Redesigning a minibinder against a YgiT-type zinc finger protein

Target, a YgiT-type zinc finger protein: MNSIPFEKCPVCGGDLIEKQVEKVLRGGVNTAVLKVCAEVCLRCGERLYSQETVRKFEQIRSKLERKETAEFQEIGVSYQVA

Starting minibinder: SEFDFPLEKESKKELVEALKSGDKEKIVEVASKAFKELKENIEKDYTLQYLAYVILELAEENGVKISSEEITKIMRGVYNNS

This is the structural model for those sequences.
Amino acid sequence: MNSIPFEKCPVCGGDLIEKQVEKVLRGGVNTAVLKVCAEVCLRCGERLYSQETVRKFEQIRSKLERKETAEFQEIGVSYQVA
Amino acid sequence: SEFDFPLEKESKKELVEALKSGDKEKIVEVASKAFKELKENIEKDYTLQYLAYVILELAEENGVKISSEEITKIMRGVYNNS
């Protein structure tokens, strides 16, 4: 399941629609990108994630912090600009 | 799983007491305090939702029923106080 507990957007009171969004997560020097389903506010654009999705985000951020990325597919390289 | 609350034990206790009181203004006040504490540890764009899930879990554990409309209003109040 992916339902959220809010009747309306808790930020602005606007109506919500379900859509797939791309989320970038950071942990330490690492980042990960994933597509998730979210409720998105039509008025302000706030993204509202289910409890299950938030748990997943926290787990992924923790793995990134600890450099436990073997299960993730490498998609590119980040550069530091001097 | 890391959905173990990053809130201090006293903050959780205050939330439970507010929830049991049924006083909506008190709940928003105490939740707003917890929101500020959570922002130090949870990624900004979903901290409000994280707090909502904390409140719903604490309410369930303590026999307090919160409707979808009620949690929406509580979190709206928390956001407005932030």
């Amino acid at each position: 399941m992916n339902s959220i507990p809010f009747e309306k957007c808790p930020v602005c009171g606007g109506d919500l629609i379900e859509k797939q969004v791309e989320k970038v997560l950071r942990g330490g020097v690492n980042t990960a990108v994933l597509k998730v389903c979210a409720e998105v506010c039509l008025r302000c654009g706030e993204r509202l994630y289910s409890q299950e999705t938030v748990r997943k985000f926290e787990q992924i951020r923790s793995k990134l912090e600890r450099k436990e990325t073997a299960e993730f597919q490498e998609i590119g390289v980040s550069y530091q600009v001097a | 799983s890391e959905f173990d609350f990053p809130l201090e034990k006293e903050s959780k206790k205050e939330l439970v007491e507010a929830l049991k009181s049924g006083d909506k203004e008190k709940i928003v006040e105490v939740a707003s305090k917890a929101f500020k504490e959570l922002k130090e540890n949870i990624e900004k764009d979903y901290t409000l939702q994280y707090l909502a899930y904390v409140i719903l879990e604490l309410a369930e554990e303590n026999g307090v029923k919160i409707s979808s409309e009620e949690i929406t209003k509580i979190m709206r109040g928390v956001y407005n106080n932030s």

All structures and binding effects described here were computed, not measured.

The first trial replaced Y with F at position 46 and Y with M at position 79, and the binder's predicted association with the target deteriorated sharply. In a binder loop, Y46 had touched target K23, Y49, V54, F57 and E58 and hydrogen-bonded to E58 and R61. Lacking the hydroxyl, F46 kept only V54 and F57. M79, in helix 4, still met target V11, so position 46 was the likelier cause.

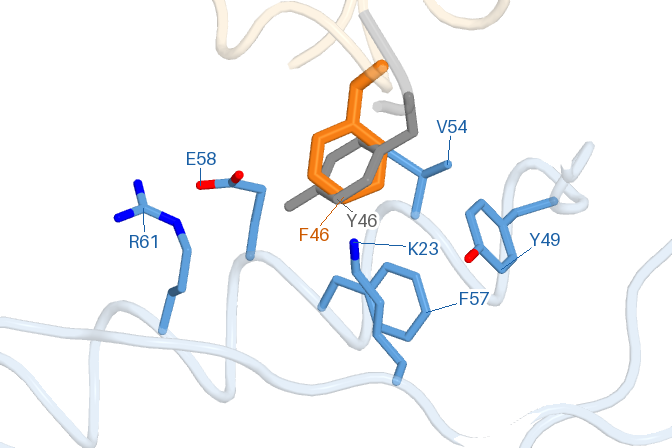
Y to F at position 46 near target K23, Y49, V54, F57, E58 and R61, with the old side chain gray, the new one orange and target residues blue. Here and below, any dashes link polar atoms that lie close in one sampled model; the text goes by what most predictions agree on, which may be fewer bonds.

Trial 2, L to A at position 48 and L to H at position 56, was a large predicted regression from the incumbent, still the starting design. These helix 3 leucines had rested against target P10 and P5, respectively. The variant could not be placed reliably on the target, so lost hydrophobic contact with the prolines was only a possible explanation.

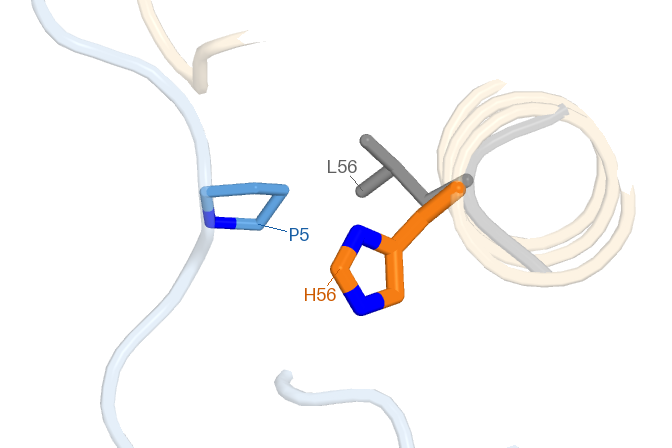
L to H at position 56 beside target P5, with the variant superimposed on the earlier pose.

For modelled binding, trial 3, L to W at position 56 and I to L at position 71, was strongly detrimental. Binder L56 had touched target P5, and I71 in helix 4 had touched P5 and F6. Neither replacement maintained a contact, suggesting that this patch required a particular shape as well as hydrophobicity.

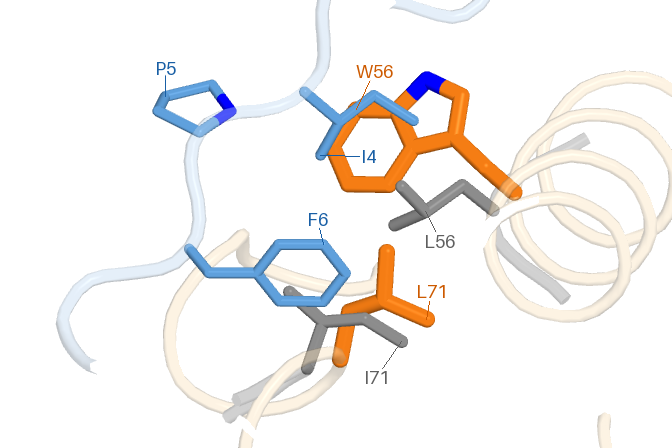
L to W at position 56 and I to L at position 71, near target I4, P5 and F6.

With Q to I at position 49 and I to M at position 71 in trial 4, predicted association improved. In helix 3, Q49 had touched target F6 and L48 and hydrogen-bonded to the backbone of R47 and Y49. I49 traded those bonds for broader contact with target I4, P5, F6, L48 and Y49, while M71 retained P5 and F6. Better burial of this nonpolar patch may have outweighed the lost bonds. Both replacements entered the incumbent.

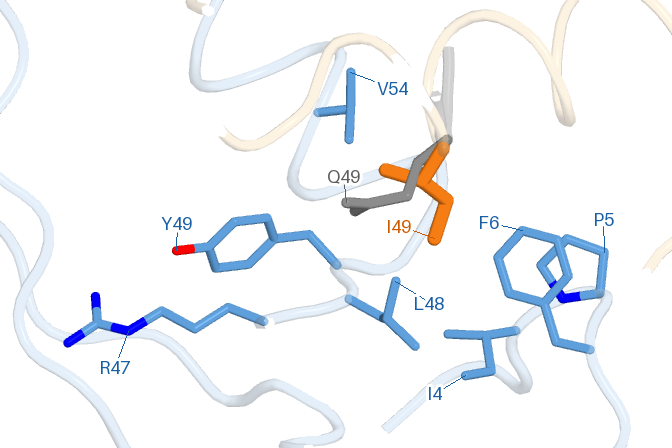
Q to I at position 49 among target I4, P5, F6, R47, L48, Y49 and V54.

Trial 5, E to L at position 57 and Y to Q at position 79, fell far behind the incumbent in the prediction. Binder E57, in helix 3, had hydrogen-bonded to target Q51 and formed a salt bridge with R55. Leucine could do neither and found no lasting partner. Q79 only grazed target V11, which the tyrosine ring had covered. Either loss could have mattered.

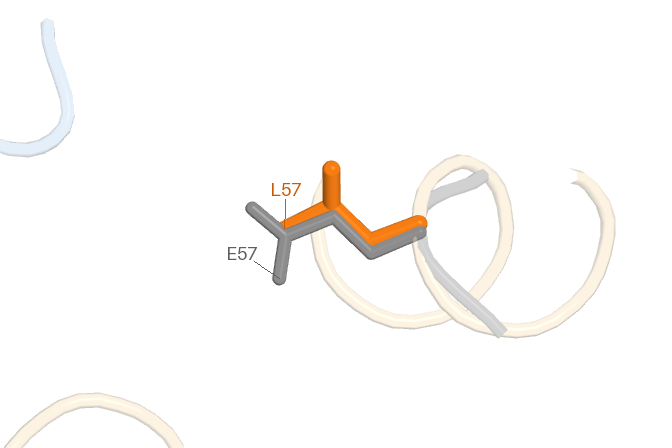
E to L at position 57, with the old binder overlaid on the new pose and no target residue near enough to draw.

In trial 6, I to W at position 49 and Y to Q at position 53 were together very harmful to predicted binding. W49 reached target P10, E46 and R47 but left I4 and P5. In helix 3, Y53 had lain against target P5, S50 and Q51 and hydrogen-bonded to the backbone of Y49 and Q51, whereas Q53 kept only Q51. The tryptophan's extra reach apparently did not make up for what was lost.

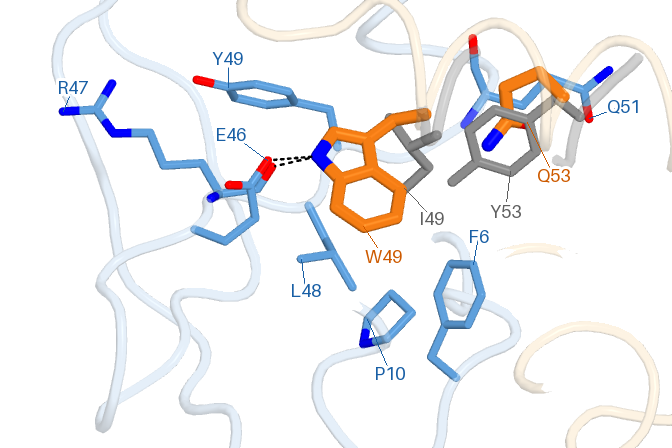
I to W at position 49 and Y to Q at position 53, with target F6, P10, E46, R47, L48, Y49 and Q51.

With L to N at position 48 and E to S at position 69 in trial 7, modelled association deteriorated. The polar N48 gave up the leucine's contact with target P10 and only brushed E46. In helix 4, S69 removed a negative charge near target E7. That should have eased repulsion, which made position 48 the more plausible culprit.

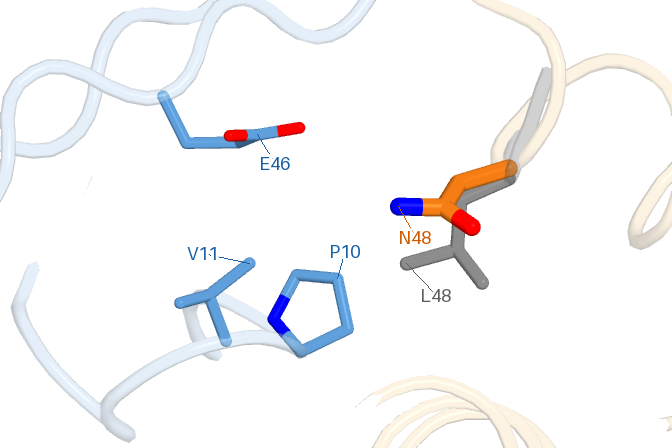
L to N at position 48 near target P10, V11 and E46.

Trial 8, D to E at position 4 and Y to L at position 50, was a steep computed regression. Binder loop position 4 made no persistent contact in either form. Y50, in helix 3, had spanned target V54 and E58, but the shorter leucine reached only V54. Binder E57 also lost its hydrogen bond to target Q51. The ring may have helped seat the binder against this target helix.

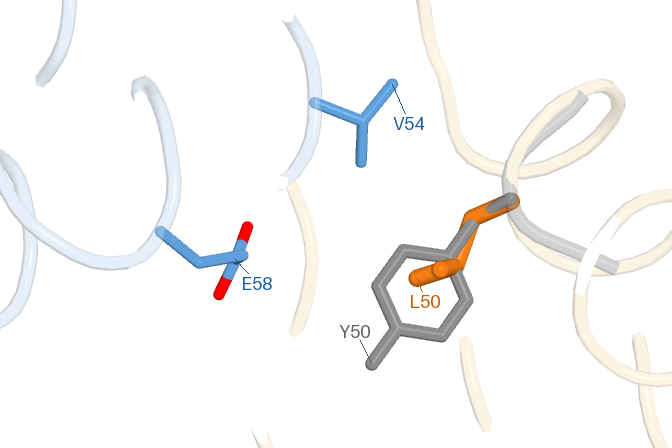
Y to L at position 50 beside target V54 and E58.

For predicted binding, trial 9, S to K at position 68 and E to K at position 69, was beneficial. In helix 4, S68 had touched only target F6. K68 extended along P5, F6 and E7 and hydrogen-bonded to the backbone of I4. K69 lay against target E7, putting a positive charge where like charges had faced each other. Added contact and better charge matching were both plausible reasons, and both lysines were carried forward.

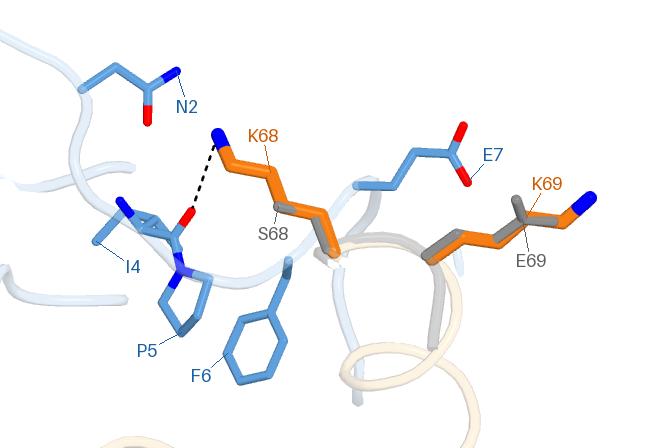
S to K at position 68 and E to K at position 69, with target N2, I4, P5, F6 and E7.

With Y to T at position 53 and R to V at position 76 in trial 10, predicted association weakened greatly. T53 touched target Q51 and V54 but lost P5, S50 and the tyrosine's backbone hydrogen bonds. In helix 4, R76 had met target P10 and C12, while V76 met only P10. As in trial 6, a smaller residue seemed unable to do the work of binder Y53, although neither trial changed it alone.

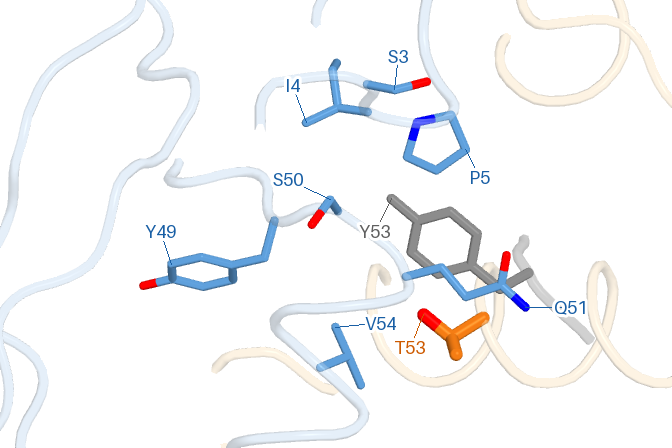
Y to T at position 53 near target S3, I4, P5, Y49, S50, Q51 and V54.

Trial 11, E to T at position 57 and T to D at position 72, was predicted to be far inferior to the incumbent. T57 scarcely reached target Q51, losing the glutamate's hydrogen bond. In helix 4, D72 preserved the threonine's bond to the target E7 backbone and touched F6 and E7 instead of K8. It also brought a negative charge close to that glutamate, which may have added to the cost.

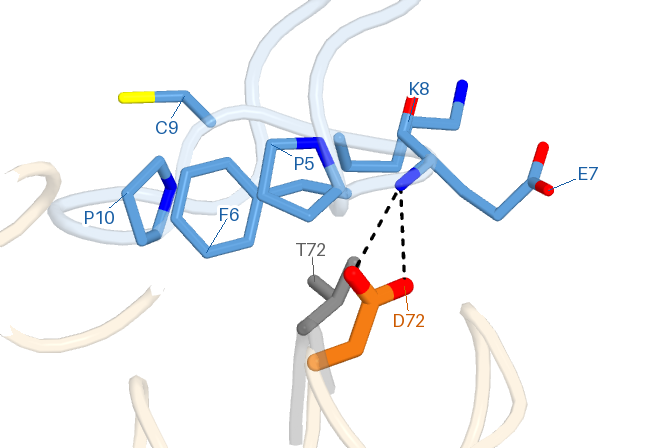
T to D at position 72 alongside target P5, F6, E7, K8, C9 and P10.

In trial 12, E to N at position 2 and R to H at position 76 benefited modelled binding. Binder position 2, in a loop, had no stable target contact before or after. Where R76 had leaned on target P10 and C12, H76 hydrogen-bonded to the backbone of P10 and V11. A compact polar ring may have suited this loop better, though removing the charge at position 2 could have contributed. The incumbent took both replacements.

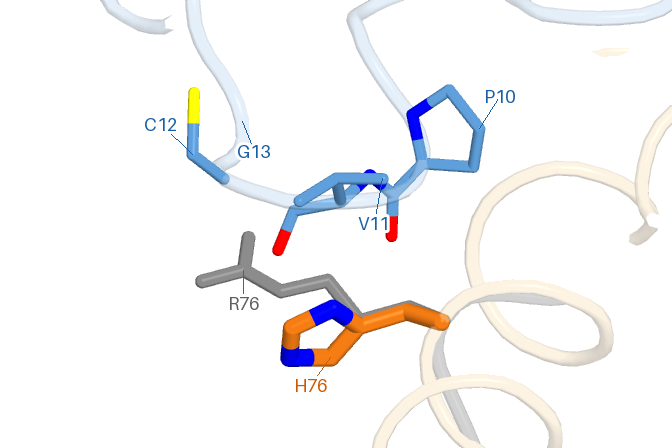
R to H at position 76 beside target P10, V11, C12 and G13.

With F to Y at position 35 and M to I at position 75 in trial 13, predicted association held about level. Neither ring at position 35, in helix 2, engaged the target consistently. In helix 4, I75 kept the methionine's contact with target F6 and added P10, while binder L48 lost P10. Contact seemed merely to have been redistributed, and the incumbent stayed.

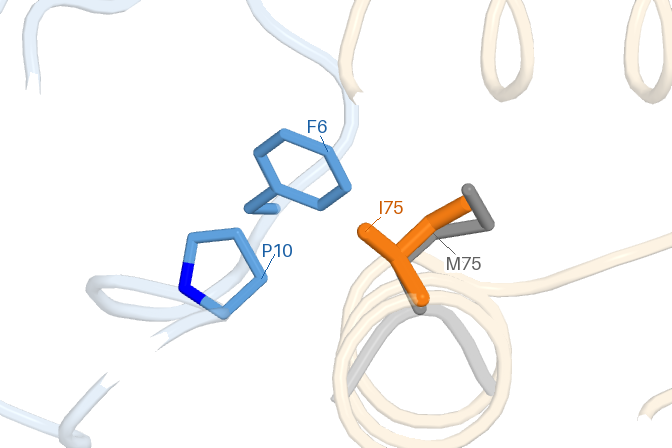
M to I at position 75 next to target F6 and P10.

Trial 14, I to R at position 42 and E to M at position 43, was a predicted step back. In this binder loop, I42 had only skimmed target E58 and R61, and R42 put a positive charge near R61. M43 lost the glutamate's salt bridge to target K23 and its contact with R61. Binder N41 and Y46 also lost their hydrogen bonds to R61. The loop had probably become too positive for these basic neighbors.

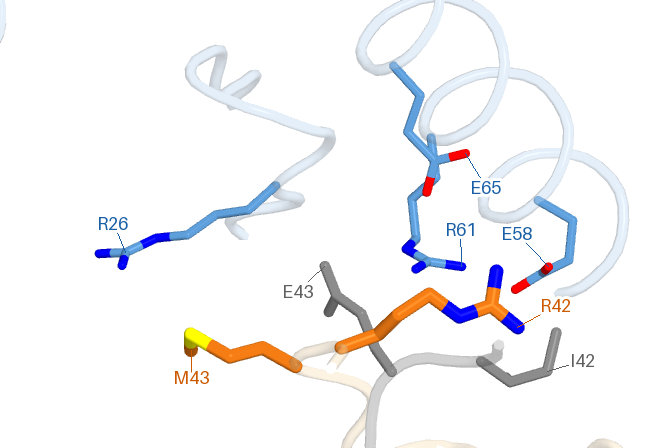
I to R at position 42 and E to M at position 43 near target R26, E58, R61 and E65, with the old binder overlaid on the new pose.

For computed binding, trial 15, L to F at position 48 and T to Y at position 72, was detrimental. F48 kept target P10 and added V11. Y72 spread over target F6, K8, C9 and P10 but lost the threonine's hydrogen bond to the E7 backbone. Binder I49 also parted from target I4 and P5, so the bulkier rings may have disturbed a good fit nearby.

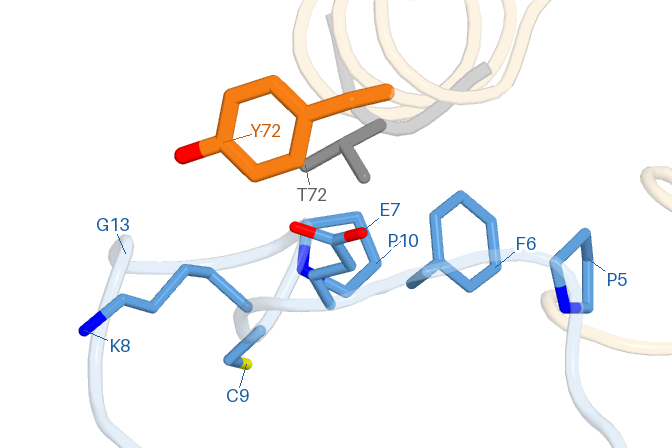
T to Y at position 72 with target P5, F6, E7, K8, C9, P10 and G13.

With F to D at position 3 and K to N at position 68 in trial 16, predicted association was essentially unchanged. Binder loop residue F3 had touched target Q51, V54 and R55, whereas D3 had no regular partner. N68 kept target P5 and F6 but lost E7 and the bond to I4. The contacts did not explain why these losses were tolerated. Neither replacement was kept.

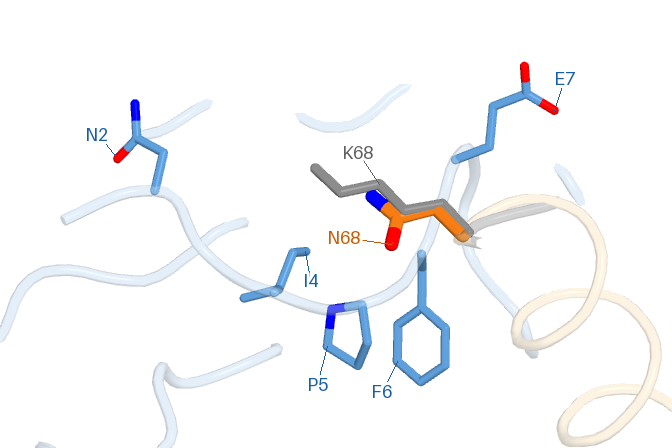
K to N at position 68 near target N2, I4, P5, F6 and E7.

The best design overall came from trial 12 and carried N2, I49, K68, K69, M71 and H76. It was predicted to bind far better than the starting design, with a confidently modelled interface.

Final minibinder: SNFDFPLEKESKKELVEALKSGDKEKIVEVASKAFKELKENIEKDYTLIYLAYVILELAEENGVKISKKEMTKIMHGVYNNS

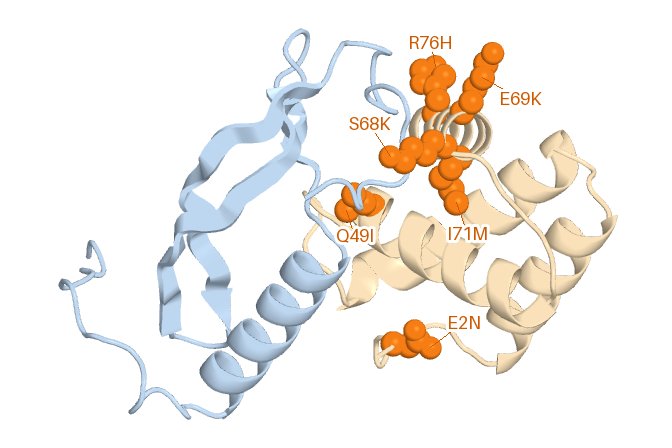
The final complex, with the target pale blue, the binder pale orange and side chains that differ from the start as orange spheres.

The predictions favor a binder that covers the target's I4, P5, F6, P10 and V11 with well-fitted nonpolar side chains, here L48, I49, A52, L56, M71, M75 and Y79. They also favor tyrosine at binder positions 46, 50 and 53, providing rings along the target surface from Y49 to E58, with hydrogen bonds from Y46 and Y53. Binder T72 and H76 supply compact polar partners for the target's loop backbone. The preferred charges are complementary, with binder E43 and D45 near target K23 and binder K69 near target E7. Binder F3 and K68 appear more negotiable, and position 75 accepts isoleucine.

The predictions argue against shrinking the tyrosines, removing the Y46 hydroxyl, replacing binder E57, and adding positive charge near target R61 or negative charge near target E7. They also discourage large rings at binder positions 48, 49, 56 and 72, even where these add contacts. Because every trial paired its replacements, each preference for a single position remains an inference.